User: What surface does my 64-residue minibinder cover on its target, a putative cytidylate kinase from Spirochaetales?

Target: MAVLTISRDIGSGGLELARRTAELTNYLIADKSVIEHIMREYGFVNFDKSYESSGSFFSAEEELTERTLSFLDQVIRAIARTNNCIIIGRGGFVPLTGFSDAIHIRVTAPFSVRVDRVMRESNLLSRIDAEQVVLKKDKARRGFLARYYGVRWEDTVPFDMVVNVDIFGIDPLAHLLADTLDQLMSKQVNPPSVQDISVDPILLEVAQKQLAEHYEIEQDL

Starting binder: MTREEYLKEFERFKAESPEFFIDEEEYQEILREMKEAIDNSPTEKEIGKKMQAGAIKFVLMAAM

Structure prediction before any mutation:
Amino acid sequence: MAVLTISRDIGSGGLELARRTAELTNYLIADKSVIEHIMREYGFVNFDKSYESSGSFFSAEEELTERTLSFLDQVIRAIARTNNCIIIGRGGFVPLTGFSDAIHIRVTAPFSVRVDRVMRESNLLSRIDAEQVVLKKDKARRGFLARYYGVRWEDTVPFDMVVNVDIFGIDPLAHLLADTLDQLMSKQVNPPSVQDISVDPILLEVAQKQLAEHYEIEQDL
Amino acid sequence: MTREEYLKEFERFKAESPEFFIDEEEYQEILREMKEAIDNSPTEKEIGKKMQAGAIKFVLMAAM
């Protein structure tokens, strides 16, 4: 079993790359929507337990943020335990660092290409406005990774590959990733494996349910 | 806590975590949804769950 994490620069085509790779491999995609639903369902279960034991759900804002980040890390690990999947995000690699069957990819493209993609996706943005969107999103990602994970966005060391979509295009890169995942699946997995991660059985059940429901919704559309 | 106190917690969260809140339109949409959900909640427990759901959305806005 293998997991692919895709950490994308805005406007790089990372989501399109993930979708094409999923088509070629039959991997499930865990995107923002799937992760949010799992976090909410598990958070409700965990909240009831905490509330019954303490009678309070907040003591400080830092506790809320830290608890929410802890939920995110647990959810990412549970998803990795449940299926062959592609996890899409800006920090999805951090909880899965150091596992021999998890591959961490950063997807990027030149600034101008990313601006053009943002303009196409938003029909109403001027080029100057699209440039500001890209700059703001890059800054937010950098700030988040640095503050909460201690990772510099500019560093390439946390990633197994950094790919430039503009040079190669989506389809050739998706085939490269699919072939890489096939080869990883065909060799003996050395510890540590994502299958060895200790995960709450209730969270595993929630993750499986939400992944199944998400794919049923997407197939109907 | 009152509804007003919970909503003030989210505004304080934004002020202390500016790296999450670079998309003002998305923030205002999330905040509006939270205010409506909190206003319709009958108990402090339900308010707490809505605040947790909101925190998840704000974290994912930055992380995803």
């Amino acid at each position: 079993m293998a997991v692919l994490t895709i950490s994308r620069d805005i406007g790089s085509g990372g989501l399109e790359l993930a979708r094409r790779t999923a088509e070629l491999t039959n991997y499930l995609i865990a995107d923002k929507s799937v992760i949010e639903h799992i976090m909410r369902e598990y958070g409700f279960v965990n909240f009831d337990k905490s509330y019954e034991s303490s009678g309070s759900f907040f003591s400080a804002e830092e506790e809320l943020t830290e608890r929410t980040l802890s939920f995110l890390d647990q959810v990412i690990r549970a998803i990795a335990r449940t299926n062959n999947c592609i996890i899409i995000g800006r920090g999805g690699f951090v909880p899965l660092t150091g596992f021999s069957d998890a591959i961490h990819i950063r997807v990027t493209a030149p600034f101008s290409v990313r601006v053009d993609r943002v303009m196409r996706e938003s029909n109403l943005l001027s080029r100057i406005d699209a440039e500001q969107v890209v700059l703001k999103k890059d800054k937010a990602r950098r700030g988040f990774l640095a503050r909460y994970y201690g990772v510099r966005w500019e560093d390439t060391v946390p990633f197994d590959m950094v790919v430039n979509v503009d040079i190669f295009g989506i389809d050739p890169l998706a085939h490269l990733l699919a072939d890489t995942l096939d080869q990883l699946m065909s060799k003996q997995v050395n510890p540590p494996s994502v299958q060895d991660i200790s995960v709450d059985p209730i969270l595993l059940e929630v993750a499986q349910k939400q992944l199944a429901e998400h794919y049923e919704i997407e197939q109907d559309l | 806590m009152t509804r007003e106190e919970y909503l003030k917690e989210f505004e304080r969260f934004k002020a202390e975590s500016p790296e999450f809140f670079i998309d003002e339109e998305e923030y205002q949409e999330i905040l509006r949804e939270m205010k409506e959900a909190i206003d319709n909640s009958p108990t402090e427990k339900e308010i707490g769950k809505k605040m947790q759901a909101g925190a998840i959305k704000f974290v994912l806005m930055a992380a995803m």

Advisor: It covers a mostly helical surface, where target residues I35, M39, F44, F47, L69 and F144 offer hydrophobic contact among charged neighbors, along with the target loop from F57 to E63. The binder mainly uses its first and third helices. All structures and outcomes here are computed rather than measured, so read each binding effect as a prediction.

User: Call the best binder so far the parent sequence. What do the replacements K45N, I56V and K57Y do to the strength of the complex?

Advisor: They greatly weaken it in the prediction. In the parent sequence, binder K45 and K57 form salt bridges with target D48 and E36, while binder I56 rests against target E36, M39 and R40. The mutant cannot be placed reliably, so losing these contacts is only a possible cause.

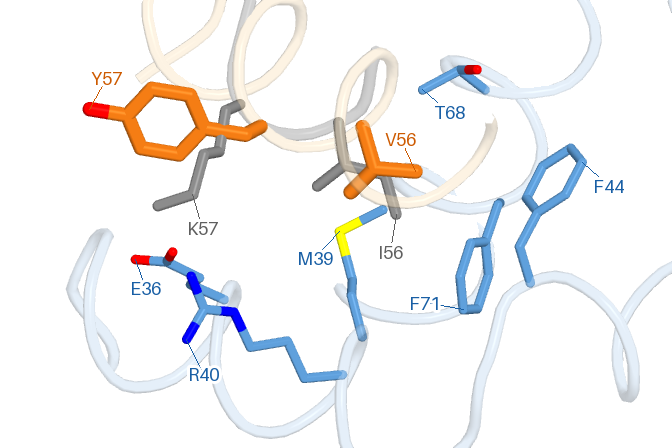
Binder I56V and K57Y near target E36, M39 and R40, with old side chains gray, new ones orange and target residues blue. In every panel, a dashed line is a polar contact in that particular model; the discussion ignores those that don't recur across predictions.

User: Would you keep the M64D mutant or drop it?

Advisor: Either way; predicted binding hardly shifts. Binder M64 lies against target K32, I35 and G89. Aspartate instead makes a salt bridge with target R90 and backbone hydrogen bonds to R8, R90 and R141, perhaps an even trade of packing for polar contacts. The parent sequence keeps methionine.

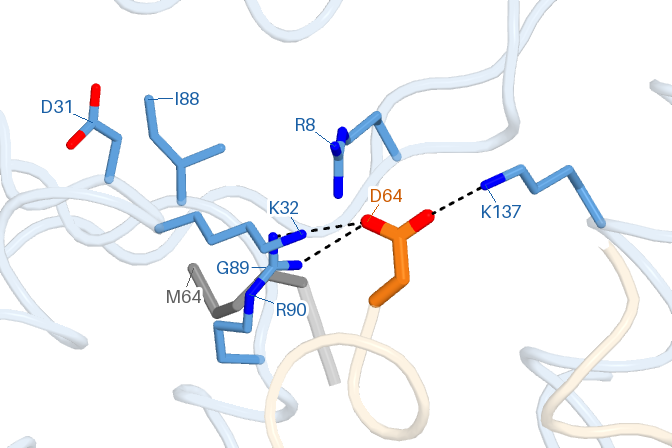
Binder M64D among target R8, K32, G89 and R90.

User: I only have budget for mutants that improve binding. Does R12Y with E26Y and L60V qualify?

Advisor: It doesn't; predicted binding falls sharply. Binder R12 and E26 lose the charges that pair with target E61 and K32, and L60, nestled against target I35 and M39, gets shorter. Any of these could matter, but there is no dependable model of the new complex.

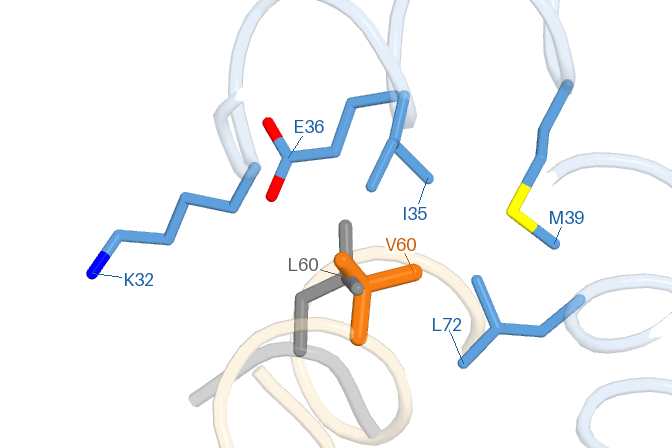
Binder L60V beside target I35, M39 and L72.

User: Does A62G strengthen or weaken the complex?

Advisor: It is predicted to do neither. Binder A62 only grazes target R90 and F144, and glycine still grazes F144, suggesting that the methyl group adds little. Alanine stays.

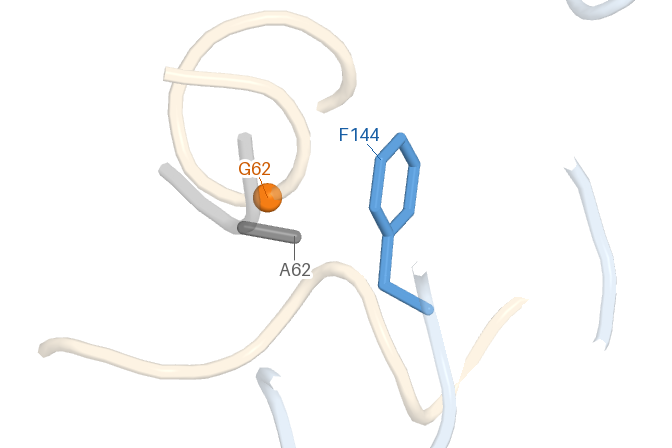
Binder A62G beside target F144.

User: Does the R12Y, I56M, A62P mutant show enhanced affinity over the parent sequence?

Advisor: No, its predicted affinity is greatly diminished, and its placement is uncertain. Tyrosine cannot keep binder R12's salt bridge to target E61, methionine reshapes the side chain facing target M39, and proline may distort the binder's third helix.

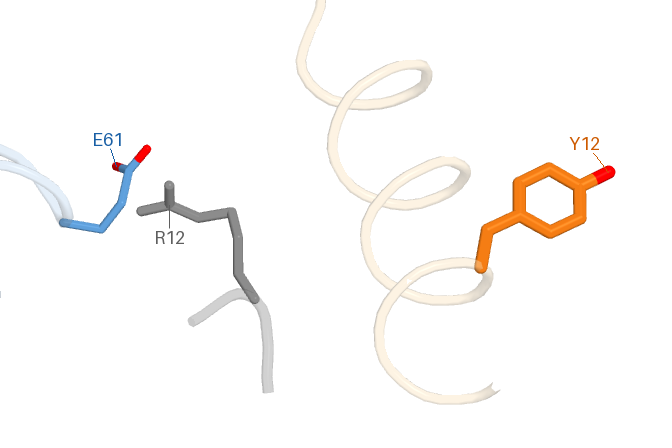
Binder R12Y near target E61, with the mutant laid onto the parent's pose.

User: Tell me if K45D with G48I and I56S compromises binding.

Advisor: Yes, modeled binding is compromised. Aspartate may repel target D48, isoleucine adds bulk where binder G48 skims target F47, F57 and F58, and serine gives up hydrophobic surface beside target M39. These are inferences from the old contacts, as the new ones are unresolved.

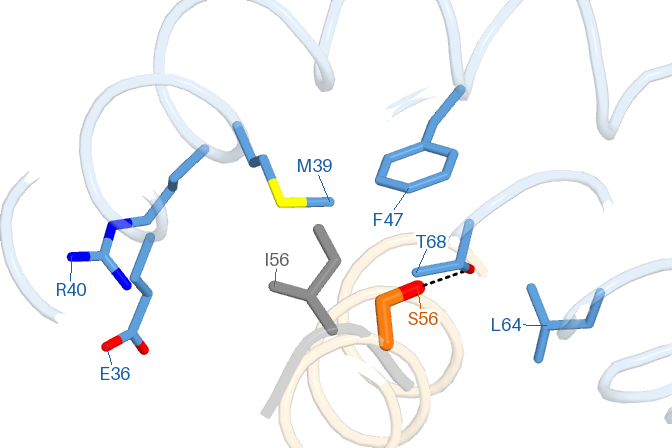
Binder I56S near target E36, M39 and R40.

User: What do I22D, L60Q and A62Q do to the strength of the complex?

Advisor: They are predicted to weaken it severely, leaving no clear binding arrangement. Binder I22 leans on target K136, K137 and A140, and binder L60 on target I35 and M39. Polar replacements plausibly spoil that packing, while glutamine at binder position 62 might crowd target F144.

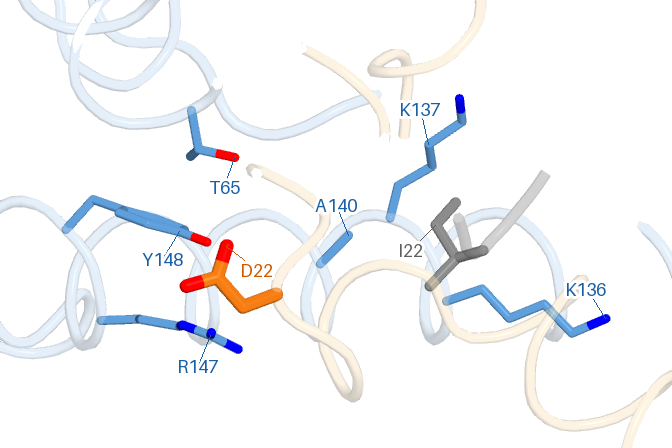
Binder I22D near target K136, K137 and A140, with the mutant laid onto the parent's pose.

User: Would you keep or drop the F13L, E26K, I56M mutant?

Advisor: Drop it; predicted binding suffers. Binder F13 has little contact to lose, but E26K reverses a charge paired with target K32, and I56M alters the fit against target M39. Without a trustworthy structure, the cause stays open.

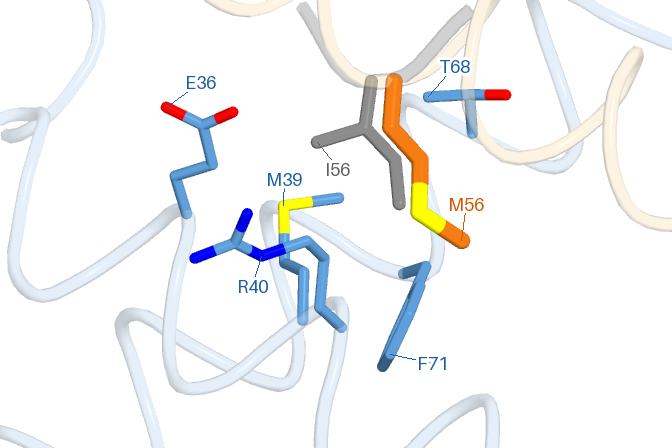
Binder I56M near target E36, M39 and R40.

User: Does K45E alone qualify for my budget?

Advisor: It qualifies; predicted binding goes up, and this becomes the parent sequence. Binder K45 lies against target F47 and Y51 and pairs with D48, whereas glutamate holds no lasting contact. Binder K57 also loses its salt bridge to target E36. The contacts don't explain the gain.

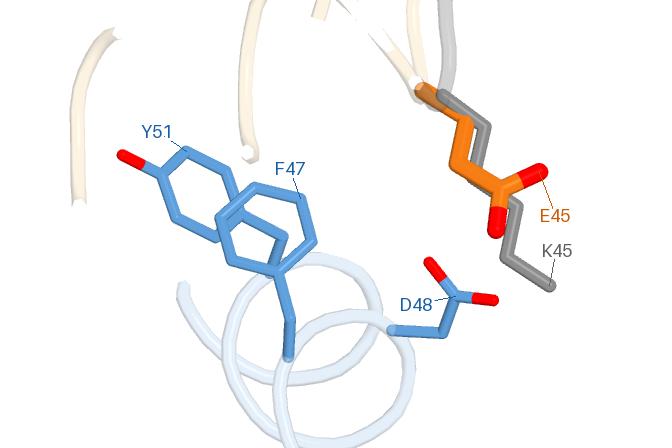
Binder K45E beside target F47, D48 and Y51.

User: Do E5W, E9M and A62Y strengthen or weaken the complex?

Advisor: They weaken it in the model. Binder W5 gains contact with target A60, and binder Y62 reaches target A140, R141 and F144. However, binder E9's salt bridge to target R67 and binder A62's backbone hydrogen bond to target R90 disappear, which may outweigh the added packing.

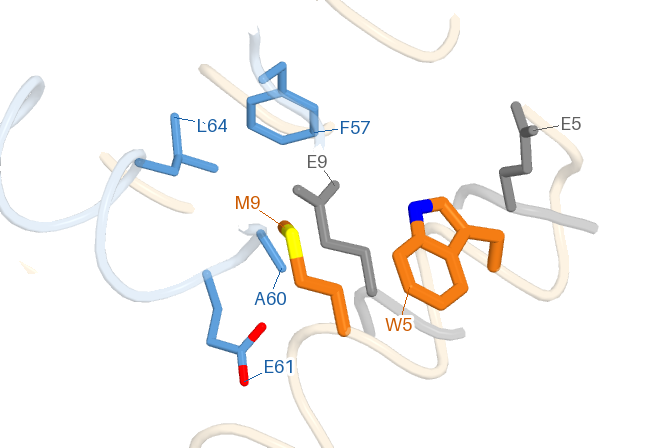
Binder E9M and E5W near target F57, A60 and E61, with the old binder laid onto the new pose.

User: Does the I22K, E45K, A63V mutant show enhanced affinity over the parent sequence?

Advisor: Yes, predicted affinity is enhanced, and all three replacements carry forward. Binder A63 touches target F144, but valine also reaches L72, G91 and Y149, and its backbone hydrogen-bonds to that of target R90 and G91. Binder K45 regains its original contacts, while K22 gives up isoleucine's contact with target A140. Better filling of a hydrophobic pocket by valine is plausible, though its contribution isn't isolated.

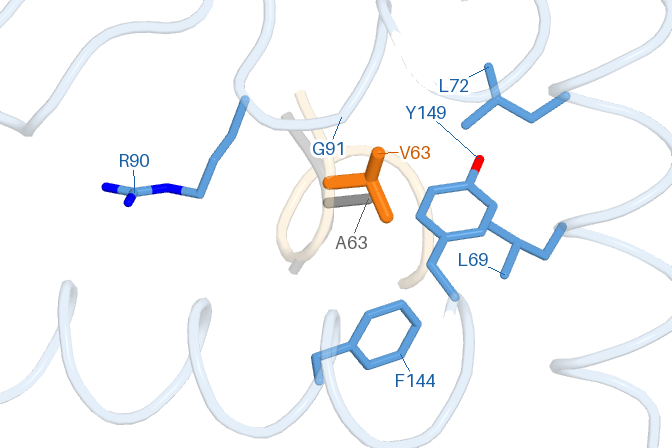
Binder A63V among target L72, R90, G91, F144 and Y149.

User: Tell me if D23P with F58M and L60F compromises binding.

Advisor: Yes, predicted binding is badly compromised. In the parent sequence, binder D23 pairs with target K136, binder F58 meets target F144, and binder L60 fits among target I35, M39 and L72. Phenylalanine may be the wrong shape for that recess, but the other changes could also matter, and the mutant's position is unsettled.

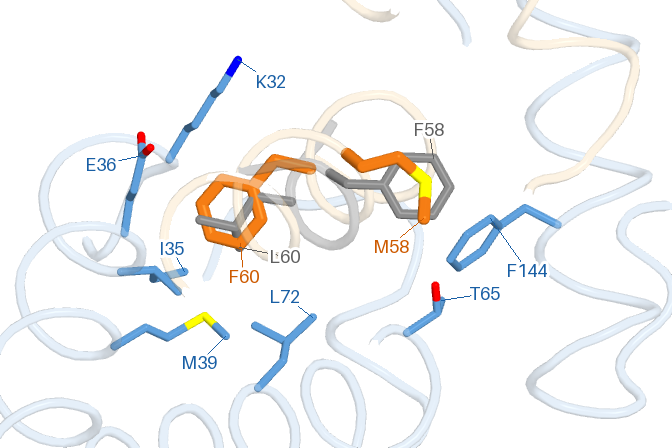
Binder L60F and F58M near target I35, M39, L72 and F144.

User: What do F13H, E16S and L60Y do to the strength of the complex?

Advisor: They greatly weaken the computed complex, leaving its geometry unclear. Histidine is more polar than binder F13, which touches target L64. Serine removes binder E16's like-charge encounter with target E63, but any relief seems outweighed, possibly by tyrosine fitting poorly in leucine's place.

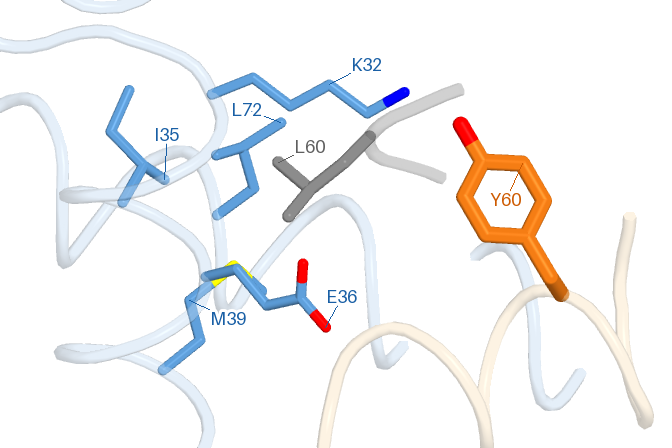
Binder L60Y near target I35, M39 and L72, with the mutant laid onto the parent's pose.

User: Would you keep the Y6V mutant or drop it?

Advisor: Drop it; binding is expected to suffer. Both side chains touch target F58, so the contact partner doesn't explain the loss. Tyrosine's broad ring probably covers that phenylalanine better, and valine is also less suited to a helix.

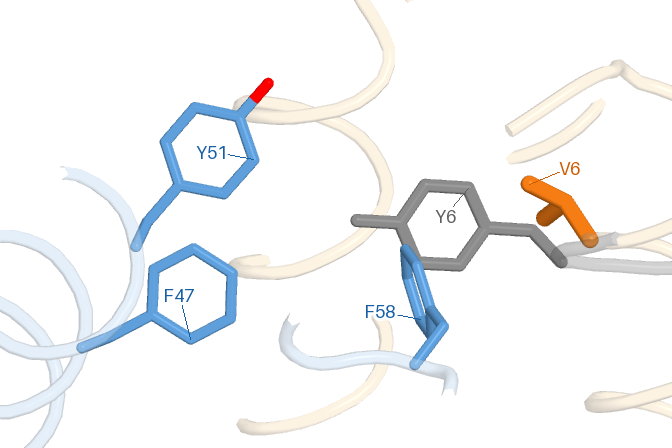
Binder Y6V near target F47, Y51 and F58.

User: Does K45Q with I56E and A62L earn a place in my budget?

Advisor: It doesn't; predicted binding goes down. The binder shifts, and its Q45 lacks lysine's contacts with target F47, D48 and Y51. Binder E56 sits against target M39, T68 and F71, probably a costly setting for a charge. Binder L62 still touches target F144.

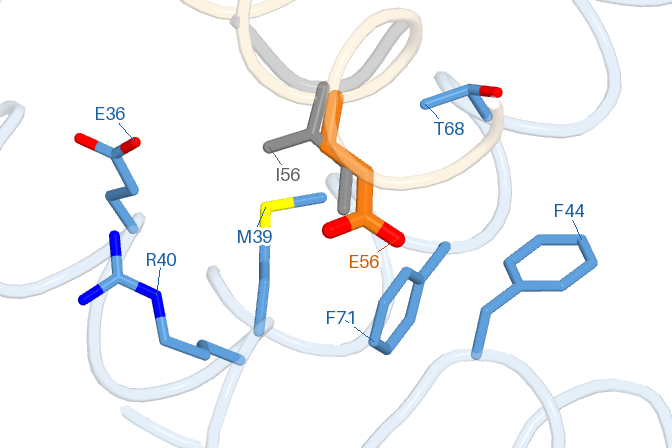
Binder I56E near target M39, T68 and F71.

User: Do E9R, K49E and I56F strengthen or weaken the complex?

Advisor: They are predicted to weaken it greatly, and no reliable arrangement emerges. Binder E9, beside target F58, reverses charge, as does binder K49, which pairs with target D48. Repulsion from D48 could contribute, as could phenylalanine crowding target M39 and R40.

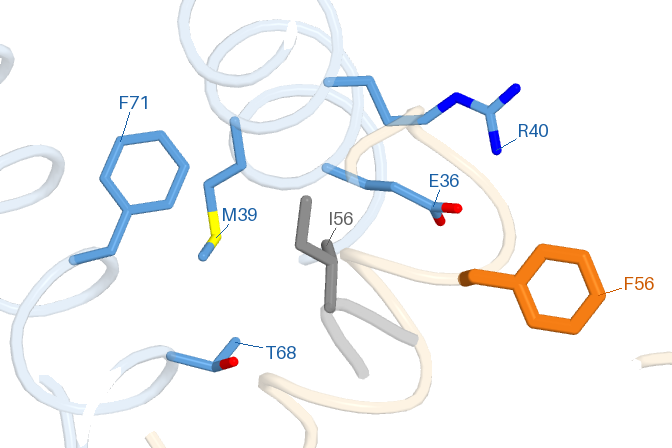
Binder I56F near target M39, R40 and F71, with the mutant laid onto the parent's pose.

User: Does the E9L, R12K, P18D mutant show enhanced affinity over the parent sequence?

Advisor: Yes, computed affinity is enhanced, making this the parent sequence. Binder L9 keeps glutamate's contact with target F58 and adds E62. Binder K12 forms a salt bridge with target E63, where arginine only brushes A60, and binder D18 loses proline's faint contact with target F144 and Y148. Removing an acid and positioning a lysine may suit the acidic target loop, though no replacement earns the credit alone.

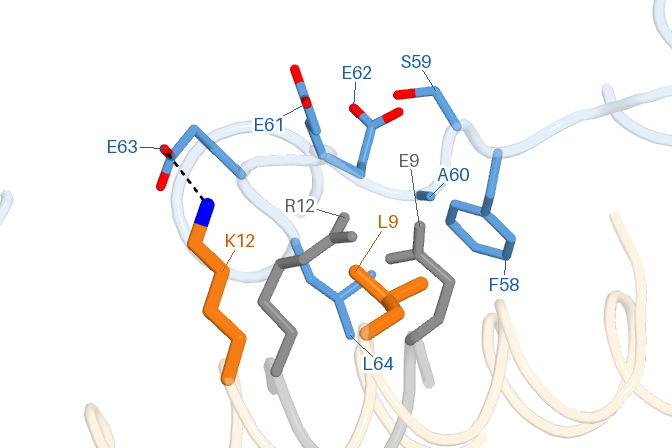
Binder E9L and R12K beside target F58, E62 and E63.

User: Tell me if K12R with E44D and K49F compromises binding.

Advisor: No, predicted binding is intact but no better, so the parent sequence stays. Binder R12 trades the salt bridge for hydrogen bonds to the backbone of target A60, E61 and E62. Binder D44 gains a hydrogen bond to target Y51, while binder F49 keeps contact with target F44 and F47 but cannot pair with D48. These exchanges may cancel.

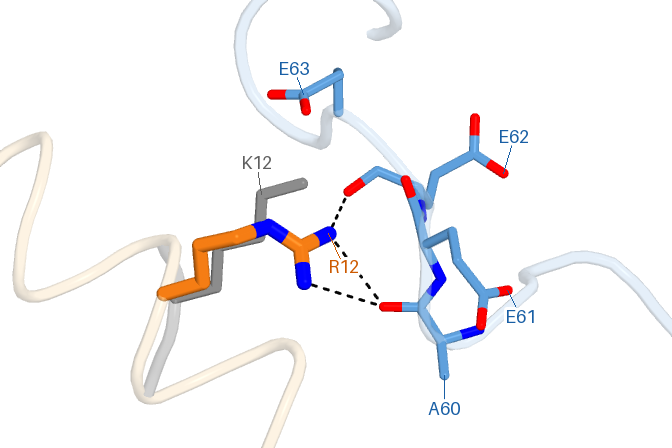
Binder K12R beside target A60, E61, E62 and E63.

User: Which design is best overall?

Advisor: The one carrying E9L, R12K, P18D, I22K and A63V, with lysine restored at position 45. It is predicted to bind far better than the start.

Final binder: MTREEYLKLFEKFKAESDEFFKDEEEYQEILREMKEAIDNSPTEKEIGKKMQAGAIKFVLMAVM

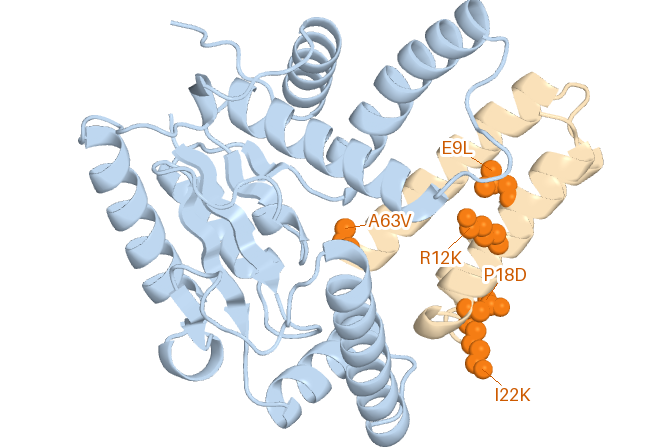
The whole final complex, with the target pale blue, the binder pale orange and side chains that differ from the start as orange spheres.

User: What does this target want from a binder?

Advisor: The predictions favor medium-sized aliphatic side chains on the binder's third helix: I56 against target M39 and R40, V59 against target T68 and L69, L60 among target I35, M39 and L72, and V63 against target L69 and F144. Every mutant replacing binder I56 or L60 fares worse, whether with smaller, aromatic or polar residues, although other replacements always come along.

On the binder's first helix, they favor aromatic Y6 over valine beside target F58 and, as part of a combined change, hydrophobic L9 and positive K12 facing the acidic loop. Binder F20 and F21 cover target F144. Binder position 45 accepts either charge, position 64 tolerates aspartate, and position 62 is safest small, as alanine or glycine.

They argue, tentatively, against introducing proline at the interface, placing charge against the target's hydrophobic patch, or reversing the charges of binder E26 and K49, which pair with target K32 and D48.